# A nanobody interface on a bacterial ribosomal subunit interface protein

The target is a bacterial ribosomal subunit interface protein, and the sequence used here may be a single domain of it. The site lies near its N-terminus, where a strand leads through a short loop into a helix.

Target sequence: MSPVQITIKDVPASHVLEARILKKSAKLKHFFRHIIHCRIVVSLAQKHKQQGQLYSIHIDTAVPGKRFVITRKTSEDVYVAMRDAFKALERKLEEHTRKCQGRVKAHLGVLQNSL

Starting nanobody (VHH): QVQLVESGGGLVQAGGSLRLSCAASRRPNKNSPVAWFRQAPGKEREFVAKIESSGDTTTYGDSVKGRFTISRDNAEYLVYLQMDSLKPEDTAVYYCAAWNQTKTGKELTITVYWGQGTQVTVSS

In silico complex, binder last:
């Protein structure tokens, strides 16, 4: 069973962070059972005393027949950055699933929006 | 490669009991916190119970509190879910998950491993 790995820089460990990561991982596995690997890296892209902190979100996920690599920046806090990383990944996986099922049905997209 | 294997599922009458087990296919270097989730047909995976690596702290979902008990045997690297007073709405595939944290300087990495699930069916 392939793990879900999340790396976050400059954030202390906490039960709140653990619970959030576990919950997001559970949702991902519910919708996308065939993930080969999933790695999400949330890192500090730039420090600016006058402009605040920018986080870089890097997602590397593989499913049979496709690999997704997503990189983008955000000025939000680390919990919002992590939420946005998961949402971006879910959108890509849902889009891929719809293309694979495009002959008949696309029910996975509806389930993804239930949260 | 760590693989988690759930066992102990089966068919049981309402009001009955089952005990699920979660075992690692390889011995972990450290005892990890473990959680149970379940997924009923057509529903999202739902949190059931969590036990910390020490075994001292447990957390339960509201729908199972008072009926389910999570425990661990750290010498055997096993985690159990004792399910009592089972109801038809407890019918689901039950999954265990384990995770670890690695801290290197200012980087925190959390890795979540999932089992393949065991079916629990509670007949009315």
């Amino acid at each position: 069973m392939s793990p879900v790995q999340i790396t976050i820089k400059d954030v202390p460990a906490s039960h709140v962070l653990e619970a959030r990561i576990l919950k997001k991982s559970a949702k991902l596995k519910h919708f996308f059972r065939h993930i080969i690997h999933c790695r999400i890296v949330v890192s500090l892209a730039q420090k600016h005393k006058q402009q605040g902190q920018l986080y870089s979100i890097h997602i590397d996920t593989a499913v049979p027949g496709k690999r997704f690599v997503i990189t983008r920046k955000t000025s939000e806090d680390v919990y919002v950055a992590m939420r946005d990383a998961f949402k971006a990944l879910e959108r890509k996986l849902e889009e891929h699933t719809r293309k694979c099922q495009g002959r008949v049905k696309a029910h996975l997209g509806v389930l993804q929006n239930s949260l | 490669q760590v693989q988690l294997v759930e066992s102990g599922g089966g068919l049981v009458q309402a009001g009955g009991s089952l005990r699920l087990s979660c075992a690692a296919s390889r011995r972990p270097n450290k005892n990890s916190p473990v959680a149970w989730f379940r997924q009923a047909p057509g529903k999202e995976r739902e949190f059931v119970a969590k036990i910390e690596s020490s075994g001292d702290t447990t957390t339960y979902g509201d729908s199972v509190k008072g009926r389910f008990t999570i425990s661990r045997d750290n010498a055997e690297y096993l985690v159990y879910l004792q399910m009592d007073s089972l109801k038809p709405e407890d019918t689901a595939v039950y999954y265990c998950a384990a995770w670890n944290q690695t801290k290197t300087g200012k980087e925190l990495t959390i890795t979540v491993y999932w089992g393949q699930g065991t079916q629990v069916t509670v007949s009315s």

Numbering is sequential along each chain and does not follow an antibody scheme. Every structure and binding effect described here is a computed prediction, and none is a laboratory result.

In the starting model, the binder's CDR3 runs alongside the target strand. Binder residues K106, L108, I110 and V112 make backbone hydrogen bonds with target D10, I8, I6 and V4, respectively. Against the target helix, binder W99 rests on L22, Q101 hydrogen-bonds to E18, and framework residues F37, Q39 and W114 cover the stretch from L22 to H30.

Each round edits the current lead, the best design so far, and is compared with it. All edits are in the binder.

## CDR3 along the target strand

Round 1 makes L108K in CDR3. The leucine pairs with target I8 through its backbone and rests its side chain on A13. The modelled interface deteriorates, so the starting design remains the lead. K108 keeps the backbone pairing and forms a salt bridge with target E18, but it leaves A13. The binder also loses the hydrogen bonds from Q101 to E18 and from T111 to Q5, along with the packing of I110 on I21. The new charge pair probably does not make up for the nonpolar contact it replaces.

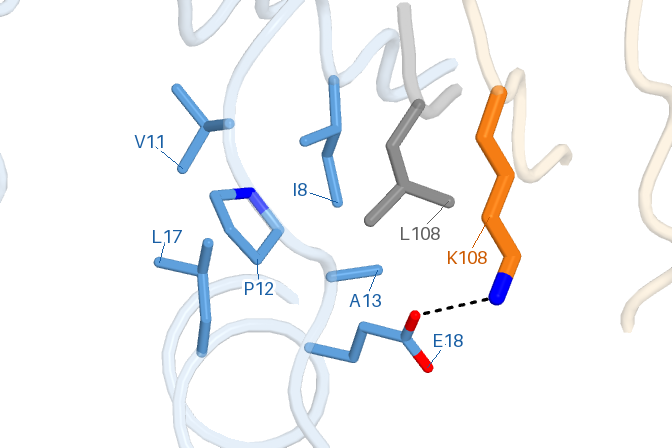
L108K near target I8, A13 and E18, with the old side chain in gray, the new one in orange and target residues in blue. The close-ups each come from a single predicted structure, whose polar contacts are dashed; some don't hold up in repeat predictions, and the text doesn't count them.

Round 2 combines E52Q/I110L. In CDR2, E52 sits close to the like charge of target E18, while I110 in CDR3 pairs with I6 and lies against L17 and I21. The result is a poorer modelled interface, and neither edit is kept. Q52 removes the charge repulsion and hydrogen-bonds to target H15. L110 stays paired with I6, but its side chain shifts to I8 and E18. Along the strand, binder K106 loses its backbone bond to D10, and T109 and T111 lose their contacts with Q5. A differently branched side chain at 110 may disturb the pairing, though the two effects cannot be separated.

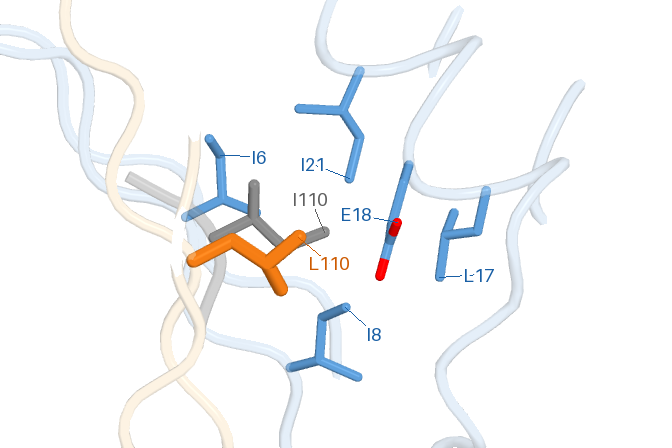
I110L among target I6, I8, L17, E18 and I21.

In round 3 the edit is K106R. This CDR3 lysine lies against target D10 and shares a backbone hydrogen bond with it. The modelled interface improves, and K106R enters the current lead. Arginine retains both contacts and adds a salt bridge to D10. Its longer reach and broad guanidinium group probably meet the carboxylate more easily, adding an attraction without giving anything up. In this lead's model, binder E107 also forms a salt bridge with K9, and W99 packs on and hydrogen-bonds to E18.

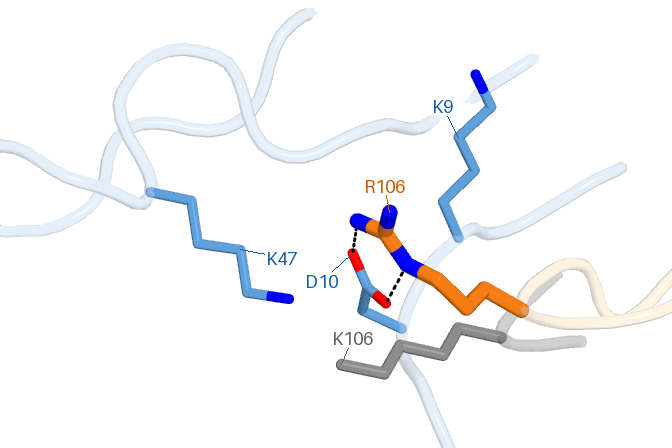
K106R with target K9, D10 and K47.

Round 4 tests V112I toward the end of CDR3, where valine pairs with target V4 and touches S25 on the helix. Here the modelled interface deteriorates, and the lead keeps its valine. I112 preserves the backbone bond and exchanges S25 for I21 and L22. These look like suitable partners for a nonpolar side chain, so the contacts do not explain the decline.

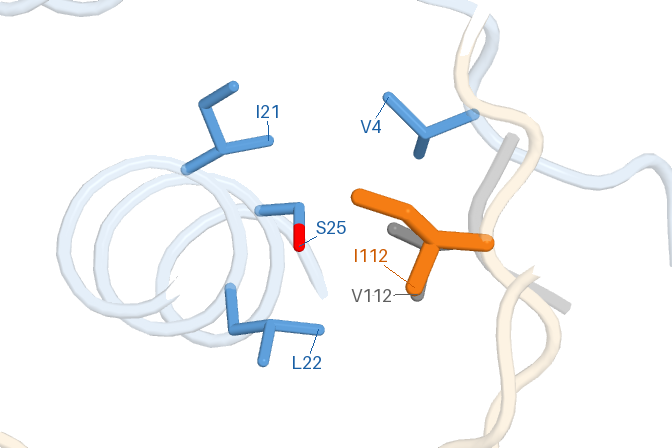
V112I beside target V4, I21, L22 and S25.

Round 5 joins L108K/V112I, replacing the side chains that touch target A13 and S25. The modelled interface deteriorates sharply, and the pair is dropped. K108 reaches E18 while still touching A13, and I112 packs on I6 and L22. Binder E44 gains a salt bridge with target K27, but W99 no longer packs on E18. The lysine may compete with the tryptophan for that glutamate, although this round cannot divide the loss between the edits.

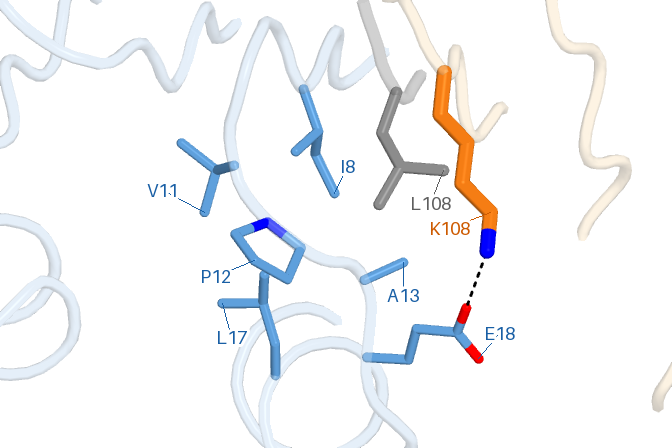
L108K shown with target I8, A13, L17 and E18.

## The helix face around L22

Round 6 applies W99K/V112I. At the base of CDR3, W99 covers target E18 and L22 and hydrogen-bonds to E18, while V112 touches S25. A large deterioration of the modelled interface follows, leaving the lead unchanged. K99 forms a salt bridge with E18 but gives up L22. I112 lies on I6 and L22, and binder L108 comes away from A13. The drop exceeds that of V112I alone, which suggests that a flexible lysine is a poor substitute for the broad ring.

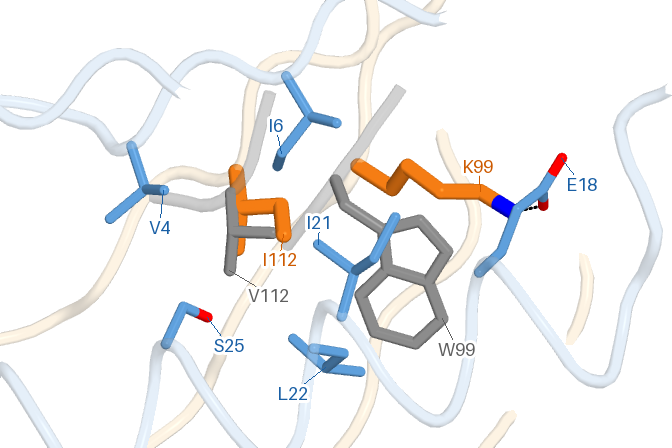
W99K/V112I with target V4, I6, E18, I21, L22 and S25.

Round 7 introduces A35L at the end of CDR1, where alanine only grazes target L22. The modelled interface is much poorer, and the edit is not retained. The model cannot place this variant on the target with confidence, so there are no new contacts to interpret. One possibility is that leucine needs more room than this position offers.

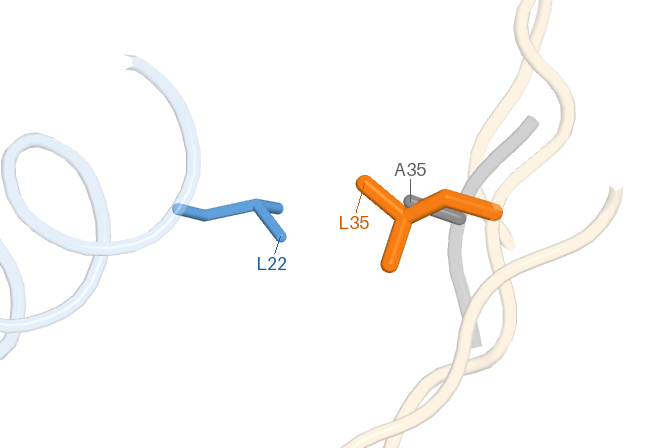
A35L and target L22.

Round 8 puts A35E at the same position, replacing the methyl group near target L22 with an acidic side chain. Again the modelled interface deteriorates greatly, with no reliable binding orientation, and alanine stays. A charge next to a nonpolar residue could be costly. Since leucine fares similarly, added bulk is the simpler shared explanation.

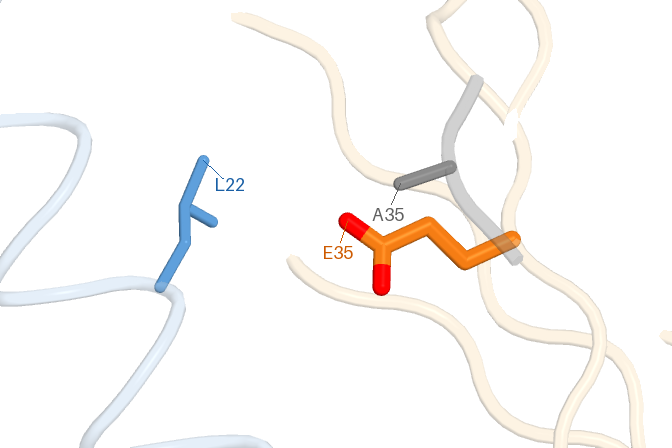
A35E next to target L22.

## The CDR3 strand and the loop leading into it

Round 9 pairs E107D/V112R. E107 lies across target T7 and K9 and forms a salt bridge with K9, while V112 pairs with V4 and touches S25. The modelled interface deteriorates severely, so both edits are discarded. No dependable complex is predicted. The shorter aspartate might struggle to reach K9, and arginine would bring a long, charged side chain between the target's strand and helix. Either or both could be responsible.

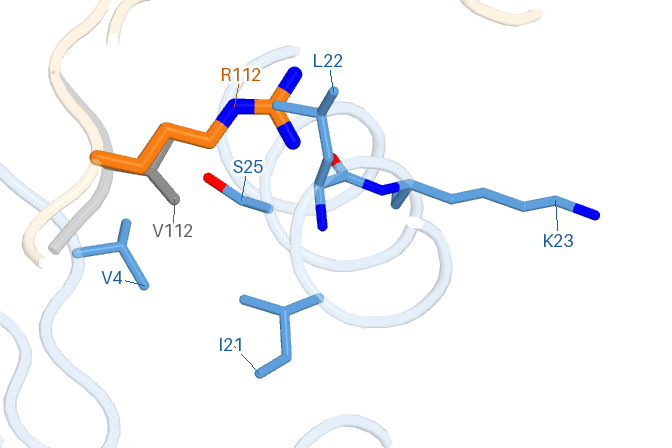
V112R, with the variant laid onto the earlier design's pose, near target V4, I21, L22, K23 and S25.

Round 10 makes K103I/L108T, both in CDR3. K103 has only a marginal contact with target V11, and L108 rests on A13 while pairing with I8. This variant gives a poorer modelled interface and does not replace the lead. I103 finds no consistent partner on the target. T108 keeps the backbone bond but loses A13. A shorter, more polar side chain plausibly covers that spot less well, though the edit at 103 may contribute too.

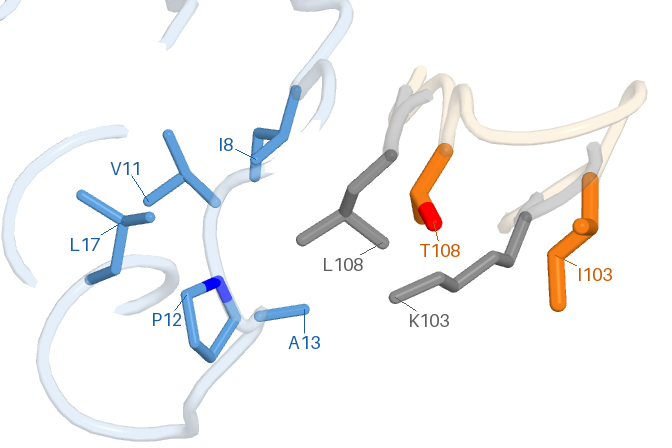
K103I/L108T near target I8, V11, A13 and L17.

Round 11 applies L108K alone, now on the lead carrying R106, in which leucine still touches target A13. The modelled interface deteriorates by a wide margin, and leucine is retained. K108 keeps its pairing with I8 and again trades A13 for a salt bridge with E18. Binder V112 picks up L22, but W99 stops packing on E18. In every design carrying K108, the salt bridge comes with the loss of another binder contact to E18, which suggests that lysine disturbs an already occupied site.

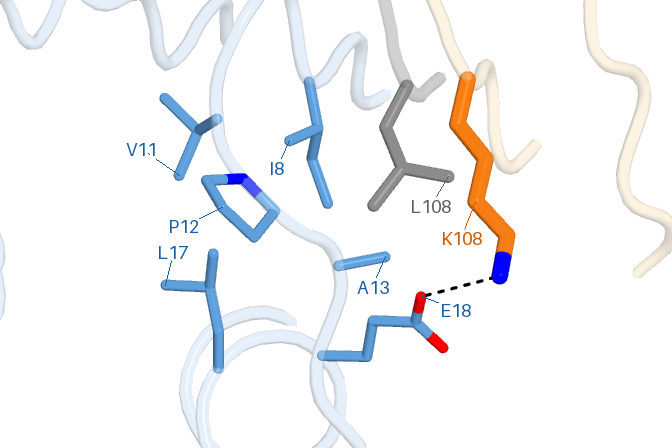
L108K with target I8, V11, P12, A13, L17 and E18.

## Side chains facing E18 and L22

Round 12 tests W99K by itself, replacing the ring that spans target E18 and L22. The modelled interface deteriorates steeply, and the lead stands. K99 makes a salt bridge with E18 and leaves L22, which binder V112 now touches. Further away, binder R45 loses K29, L108 loses A13, and W114 loses its hydrogen bond to S25. Such scattered losses suggest that the tryptophan helps seat the whole binder. This edit alone could account for the large drop in round 6.

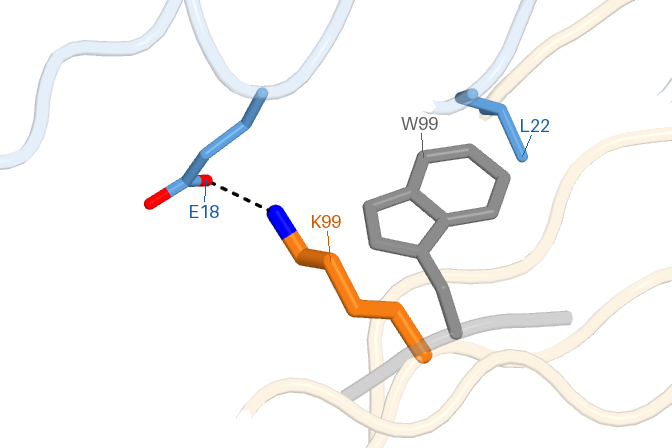
W99K facing target E18 and L22.

Round 13 uses W99F, placing a smaller aromatic ring where tryptophan contacts target E18 and L22. This also leaves the modelled interface far poorer, so W99 remains. F99 packs on L22 but has no contact with E18. Binder W114 gains L22, while L108 again slips off A13. Aromatic character alone appears insufficient. The size and shape of the indole probably matter, perhaps together with its ability to donate a hydrogen bond.

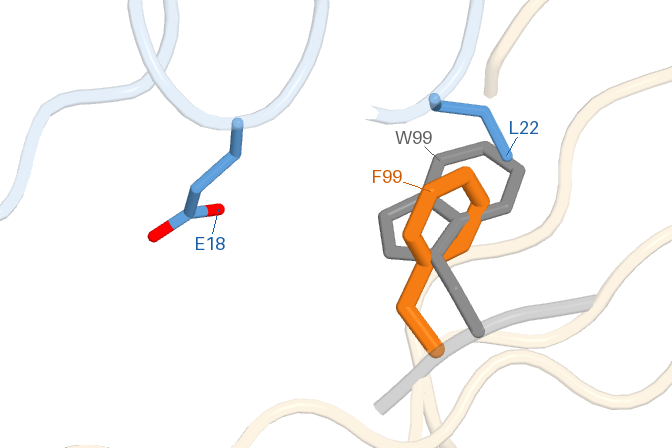
W99F against target E18 and L22.

Round 14 combines Q101T/V112I in CDR3. Q101 hydrogen-bonds to target E18, and V112 touches S25 while pairing with V4. The modelled interface improves, and both edits join K106R in the current lead. T101 keeps a hydrogen bond to E18. I112 stays paired with V4 and packs on I21 and L22, while W99 now packs only on L22.

V112I alone was unfavorable on the same background, so Q101T makes the difference between those two variants. A shorter, less flexible side chain may hold E18 at a lower cost in mobility. Q101T is not tested alone, so it is unclear whether isoleucine helps in its company or is merely tolerated.

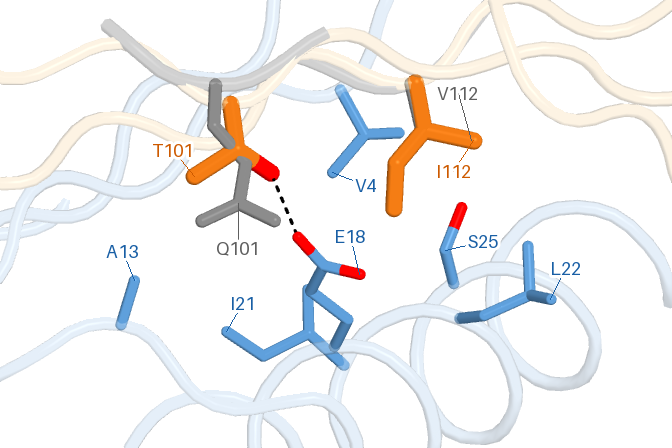
Q101T/V112I with target V4, A13, E18, I21, L22 and S25.

Round 15 makes W99R/I112L. Both original side chains lie against target L22, and I112 also touches I21 and pairs with V4. The modelled interface deteriorates drastically, and neither edit carries forward. The variant has no confidently predicted placement. Losing the indole is a likely contributor, given the earlier results at 99, but leucine at 112 could also fit poorly.

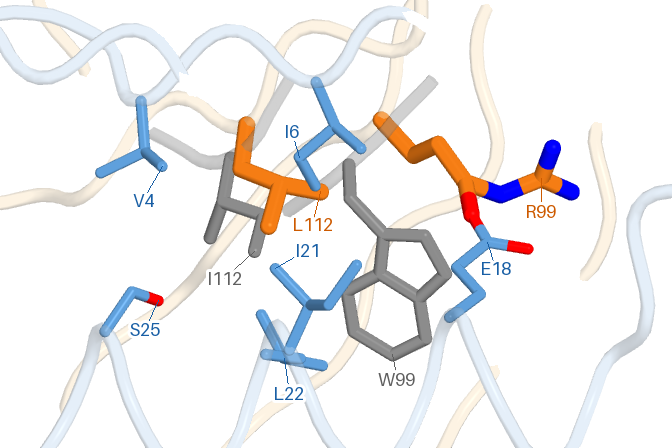
W99R/I112L near target I6, E18, I21, L22 and S25.

Round 16 tries A35P, at the alanine that lightly brushes target L22. The modelled interface is far poorer, and the lead keeps A35. Proline does pack on L22, but binder T101 loses its hydrogen bond to E18, I110 loses L17, and T111 loses its hydrogen bond to Q5. The extra bulk, possibly with proline's backbone restriction, may shift the surrounding structure. Crowding would fit all three substitutions tried here.

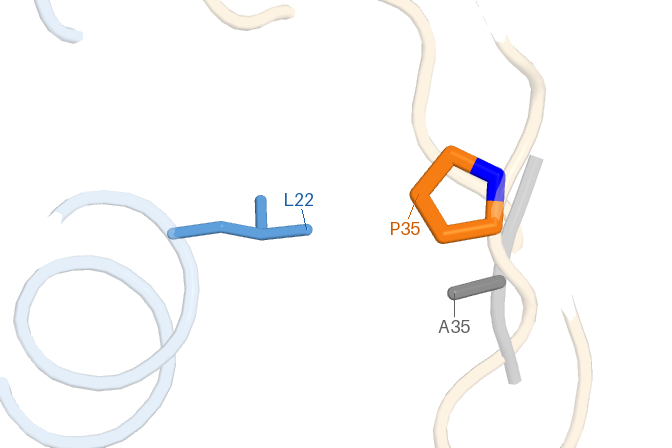
A35P beside target L22.

## The assembled interface

The best design overall is the round 14 lead, carrying Q101T/K106R/V112I. Its modelled interface is far better than that of the starting design, although confidence in the predicted interface is only moderate.

Final nanobody: QVQLVESGGGLVQAGGSLRLSCAASRRPNKNSPVAWFRQAPGKEREFVAKIESSGDTTTYGDSVKGRFTISRDNAEYLVYLQMDSLKPEDTAVYYCAAWNTTKTGRELTITIYWGQGTQVTVSS

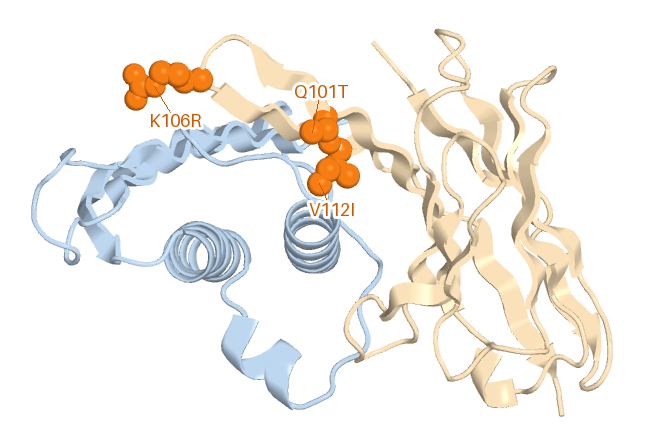
The whole final complex, with the target in pale blue, the binder in pale orange and side chains that differ from the start as orange spheres.

## What this target wants from a binder

The predictions favor a CDR3 that pairs with the target strand, through the backbones of binder positions 106, 108, 110 and 112. Beside that pairing, arginine at 106 suits target D10. The best model also has binder E107 meeting K9, and T109 and T111 hydrogen-bonding to T7 and Q5.

Toward the loop and helix, the models favor nonpolar side chains: leucine at 108 on target A13, isoleucine at 110 on L17 and I21, and tryptophan at 99 on L22. Isoleucine at 112 is supported only together with threonine at 101, which hydrogen-bonds to E18. Framework residues F37, Q39, R45 and W114 cover the helix from L22 to H30, but they are never varied, so their preferences remain open.

The predictions argue against enlarging A35, replacing W99 even with phenylalanine, or putting lysine at 99 or 108 to reach target E18. Added charge is favored at 106, where the salt bridge builds on existing contacts, and disfavored where it displaces packing.